Redesigning an antibody Fv against a LysR family regulator

The target is a LysR family transcriptional regulator from Streptococcus parasuis.

Target sequence (residues cited without a prefix): MLQLQQLEQLIAFADQGTLSKAAEVLLISQPSLTRNMQSLEDDLGVQLFQRSKNKLILTETGKYTVQQARNGNLATHSRQSDKDKVHCSKRLGRL

Starting Fv (heavy chain H: and light chain L:, each numbered sequentially): VH: EVQLVESGGGLVQPGGSLRLSCAASGFTYSNAEVHWVRQAPGKGLEWVASIELKLGFTYYADSVKGRFTISADTSKNTAYLQMNSLRAEDTAVYYCARSDYDYYNIYGMQYWGQGTLVTVSS VL: DIQMTQSPSSLSASVGDRVTITCRASQSIRDNLAWYQQKPGKAPKLLIYSRYSLQSGVPSRFSGSRSGTDFTLTISSLQPEDFATYYCQQTFSDPYTFGEGTKVEIK

Every structure and every shift in binding described here is a computed prediction, not a measurement.

1. Versus the starting design, the H:L55R plus L:R30Y mutant is probably the stronger binder. H:Leu55 in CDR-H2 rests on Glu24, whereas arginine hydrogen-bonds to the side chain and backbone of Ser20. In CDR-L1, L:Tyr30 trades a salt bridge to Asp43 for a hydrogen bond and lies along the helix at Ser39, Asp42 and Asp43. Either change could be responsible, and this mutant becomes the incumbent.

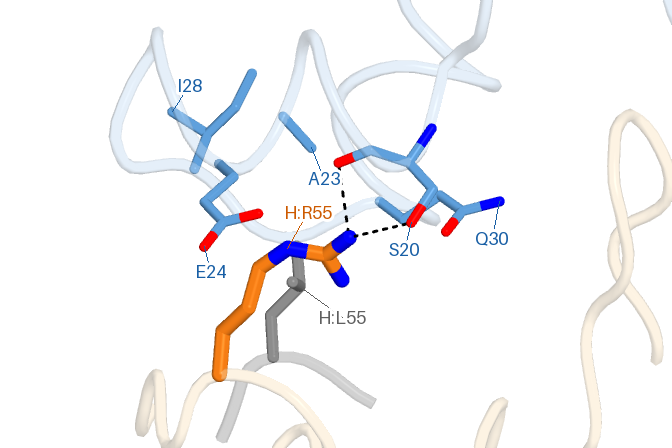
H:L55R, with the old side chain gray, the new one orange, and target residues including Ser20 and Glu24 blue. Dashes in these pictures mark polar contacts in a single prediction; the description keeps to bonds found in a majority of the models.

2. Per the model, H:Y103D probably lowers affinity for the target. H:Tyr103 in CDR-H3 covers Arg51, Asn54, Lys55 and Leu56, while aspartate offers only a salt bridge to Arg51. The charge pair apparently cannot repay the lost ring surface, so tyrosine stays.

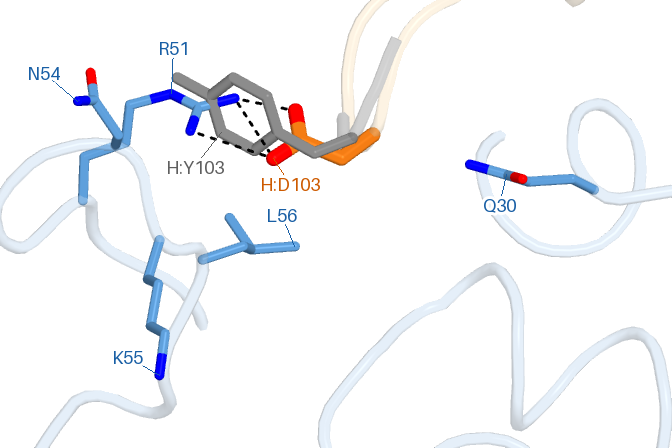
H:Y103D beside Arg51, Asn54, Lys55 and Leu56.

3. The short version for H:E33I: likely worse binding. Both side chains touch Pro31 from CDR-H1, but with isoleucine, H:Glu52 and H:Arg55 lose their hydrogen bonds to the target backbone. The glutamate, which is retained, may help position CDR-H2.

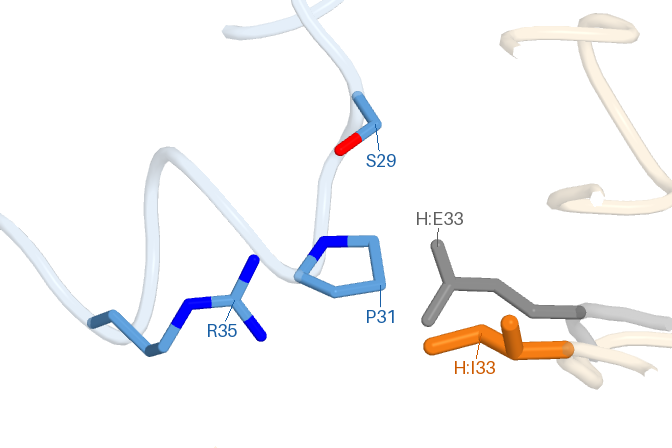
H:E33I near Ser29, Pro31 and Arg35.

4. If you make H:N105L and L:Y30R in the incumbent, predicted binding drops sharply. H:Asn105 hydrogen-bonds to Arg51, which leucine only grazes. The restored L:Arg30 pairs with Asp42 but gives up tyrosine's contacts with Ser39 and Asp43. The two losses cannot be weighed separately, and neither change is kept.

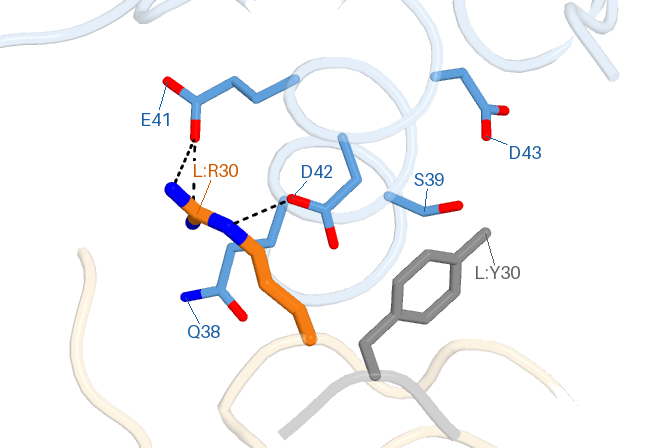
L:Y30R alongside Ser39, Asp42 and Asp43.

5. Binding after H:K54S is predicted to be weaker. H:Lys54 donates a hydrogen bond to Ser20, while serine makes no lasting contact with the target, presumably because it is too short. Lysine stays.

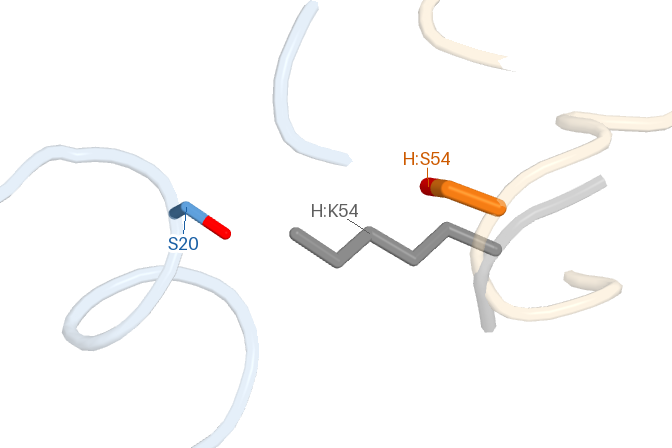
H:K54S and the target's Ser20.

6. With H:Y103W and H:I106E in place, the model has the target engaged far worse than by the incumbent. H:Tyr103 normally lies against the Arg51 patch, and H:Ile106 against Pro31 and Thr34. The mutant cannot be placed reliably, so its contacts are unknown. An oversized ring or a buried charge could be at fault, and both changes are dropped.

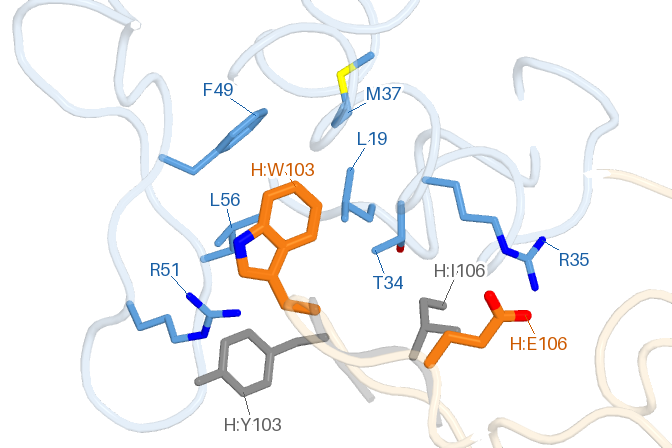
H:Y103W and H:I106E superposed on the incumbent's pose, near Thr34, Arg35, Arg51 and Leu56.

7. Versus the incumbent, the H:N31K plus H:F57Q mutant is probably a much weaker binder. H:Asn31 has no stable partner, and lysine merely brushes Gln30. H:Phe57 lies across the loop of Leu27, Ile28 and Ser29, which glutamine hardly reaches, and H:Arg55 also lets go of Ser20. Lost hydrophobic packing seems the likelier cause, though neither change is tested alone. The incumbent stands.

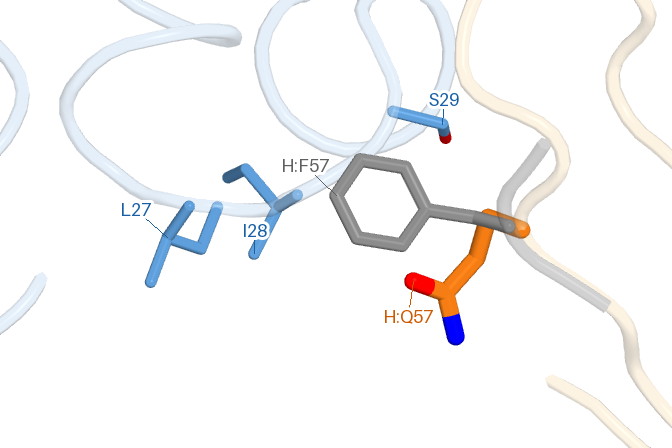
H:F57Q next to Leu27, Ile28 and Ser29.

8. Per the model, L:T91Q with L:D94N probably boosts affinity for the target. Local contacts in CDR-L3 do not explain it: L:Gln91 keeps threonine's backbone hydrogen bond to Arg35, and neither L:Asp94 nor L:Asn94 holds the target. Farther off, H:Arg55 gains contacts with Ala23 and Gln30, and H:Tyr103 a hydrogen bond to Arg51, so the effect may be indirect. Both changes enter the incumbent.

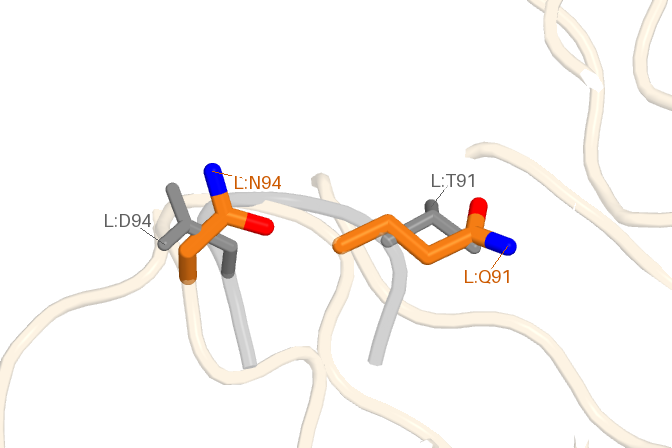
L:T91Q and L:D94N, with no target residue near enough to draw.

9. The short version for H:R55D with H:Y104F: likely far worse binding. Aspartate abandons arginine's contacts with Ser20, Ala23 and Glu24, and may be repelled by that glutamate. H:Tyr104 sits among Leu19, Thr34, Gln38, Phe49, Arg51 and Leu56 and hydrogen-bonds to Glu41, whereas phenylalanine touches only Gln50, Arg51 and Leu56. The hydroxyl may anchor the ring, but the paired change clouds that reading. Neither is kept.

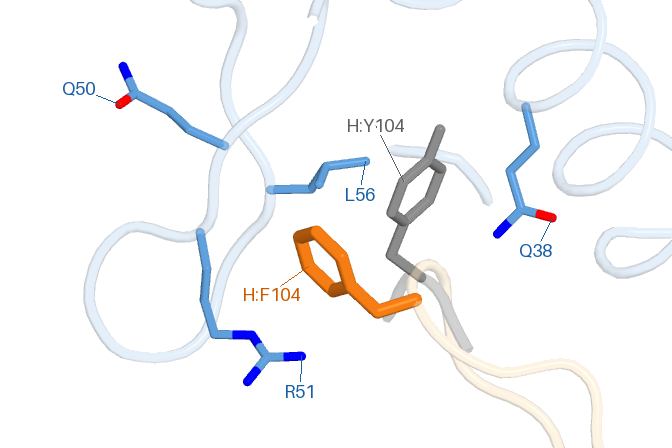
H:Y104F near Gln38, Gln50, Arg51 and Leu56, with the incumbent superposed on the mutant's pose.

10. If you make H:Y103D in the present incumbent, predicted binding goes down. Aspartate again exchanges broad packing for a salt bridge to Arg51, and H:Asp102 loses its backbone hydrogen bond to Gln30. The same result in two backgrounds suggests that coverage matters more here than charge, and tyrosine remains.

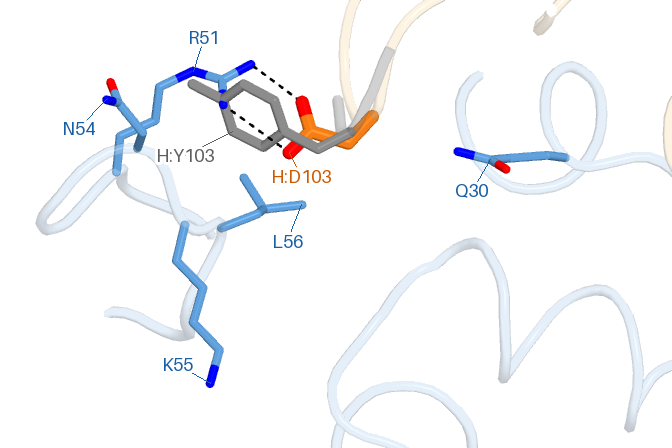
H:Y103D with Gln30, Arg51, Asn54, Lys55 and Leu56.

11. Binding after H:Y101E and L:F92W is expected to be far weaker. In the incumbent, H:Tyr101 leans on Gln30 and Pro31, while L:Phe92 skims Arg35 and Ser39. The mutant has no trustworthy pose, so contacts cannot tell us whether the missing ring, the new charge or the added bulk is responsible. It is set aside.

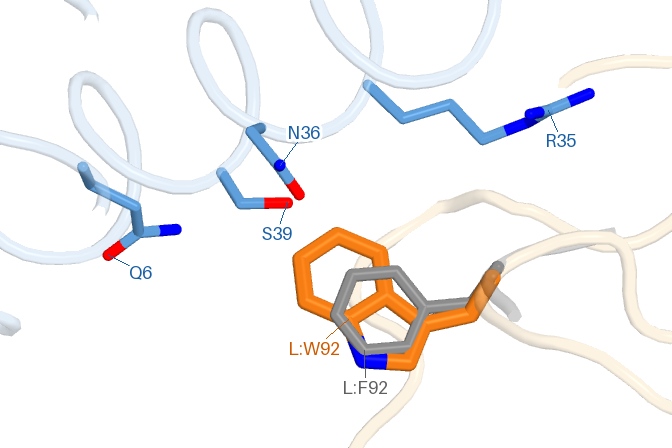
L:F92W superposed on the incumbent's pose, near Arg35, Asn36 and Ser39.

12. With H:Y104L and L:Y30H in place, predicted engagement of the target is much poorer than the incumbent's. Leucine keeps Arg51 and Leu56 but loses the helical side of the tyrosine's site, including Glu41. L:His30 hydrogen-bonds to Ser39 and Asp42 but no longer reaches Asp43. Both replacements may simply be too short, and both tyrosines stay.

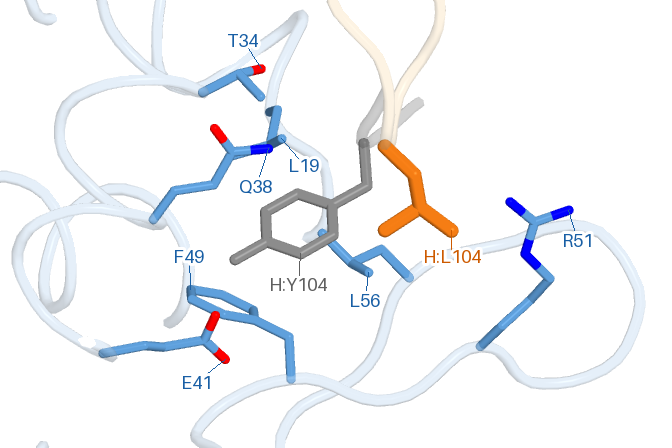
H:Y104L among Leu19, Thr34, Gln38, Glu41, Phe49, Arg51 and Leu56.

13. Versus the incumbent, the H:E52Q plus H:I106Y mutant is probably the weaker binder by far. Glutamine stays on Ser29 but lacks glutamate's hydrogen bond to the Gln30 backbone. H:Ile106 fits against Pro31, Thr34 and Arg35, whereas tyrosine meets only Pro31. H:Arg55 also slips off Ser20 and Ala23, suggesting that the pair unseats the heavy chain. Neither change carries forward.

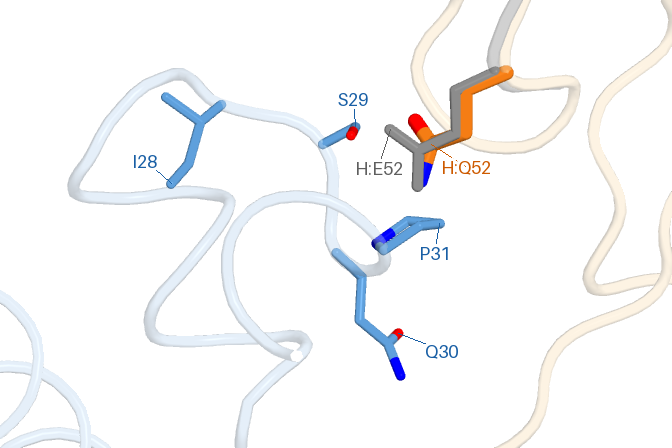
H:E52Q beside Ile28, Ser29, Gln30 and Pro31.

14. Per the model, H:R55M with H:F57L probably leaves affinity about where it is. Methionine gives up arginine's polar bonds but rests against Glu24 and Leu27, while leucine keeps phenylalanine's contacts with Ile28 and Ser29. Hydrophobic packing can apparently stand in for the polar network here. With no clear gain, the incumbent stands.

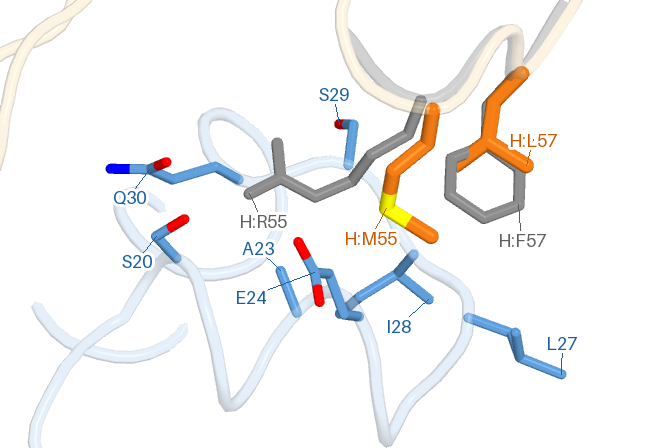
H:R55M and H:F57L near Ser20, Glu24, Leu27, Ile28 and Ser29.

15. The short version for L:N32F: likely better binding. L:Asn32 in CDR-L1 touches only Arg35, and phenylalanine extends that contact to Gln38, a helical turn away. H:Tyr104 also gains Met37 and a backbone hydrogen bond to Arg51, although H:Tyr103 loses its hydrogen bond to that arginine. The ring plausibly fills spare room against the helix, and it joins the incumbent.

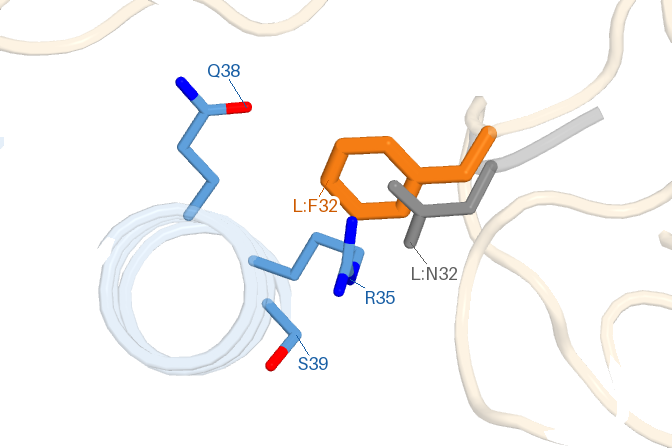
L:N32F alongside Arg35, Gln38 and Ser39.

16. If you make H:E33R, predicted binding falls steeply. H:Glu33 sits against Pro31, but the mutant finds no dependable pose to compare. A long cation near Arg35 could bring crowding and repulsion, which would fit the milder penalty for neutral isoleucine. Glutamate stays.

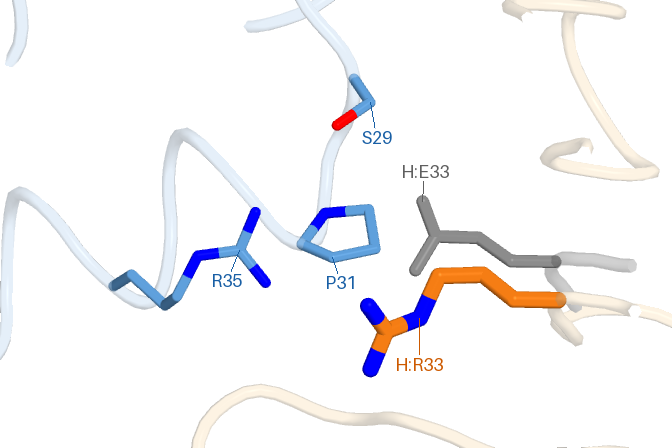
H:E33R near Ser29, Pro31 and Arg35.

The best design overall is mutant 15, which carries H:L55R, L:R30Y, L:N32F, L:T91Q and L:D94N. It is predicted to bind far better than the starting Fv, and its interface is modelled with confidence.

Final sequence: VH: EVQLVESGGGLVQPGGSLRLSCAASGFTYSNAEVHWVRQAPGKGLEWVASIELKRGFTYYADSVKGRFTISADTSKNTAYLQMNSLRAEDTAVYYCARSDYDYYNIYGMQYWGQGTLVTVSS VL: DIQMTQSPSSLSASVGDRVTITCRASQSIYDFLAWYQQKPGKAPKLLIYSRYSLQSGVPSRFSGSRSGTDFTLTISSLQPEDFATYYCQQQFSNPYTFGEGTKVEIK

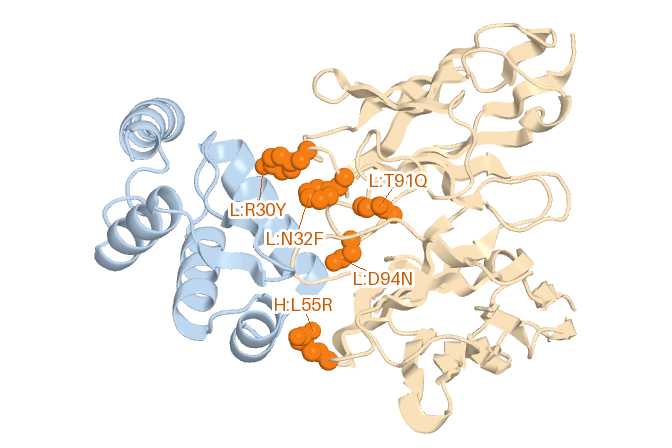
The final complex, with the target pale blue, the binder pale orange and the side chains that differ from the start as orange spheres.

Against this target, the predictions favor broad aromatic packing supported by hydrogen bonds. CDR-H3 provides the core, with H:Tyr104 spanning the helices and strands and reaching Glu41, H:Tyr103 covering the Arg51 patch, and H:Tyr101 and H:Ile106 meeting Pro31. On the helix from Arg35 to Asp43, they favor the rings of L:Tyr30 and L:Phe32, the latter being the only gain traced to a single change. CDR-L3 hydrogen-bonds to Arg35, and L:Gln91 and L:Asn94 are favored as a pair for reasons that remain unclear.

Around Ser20 to Pro31, the preferred set is acidic H:Glu33 and H:Glu52, the long donors H:Lys54 and H:Arg55, and hydrophobic H:Phe57, although H:Met55 with H:Leu57 does about as well. The predictions argue against trading H:Tyr103 for a salt bridge, shortening H:Lys54, or making H:Glu33 hydrophobic or basic. On the less direct evidence of paired changes, they also disfavor trimming H:Tyr104, making H:Phe57 polar, and putting acids in place of H:Arg55, H:Tyr101 or H:Ile106.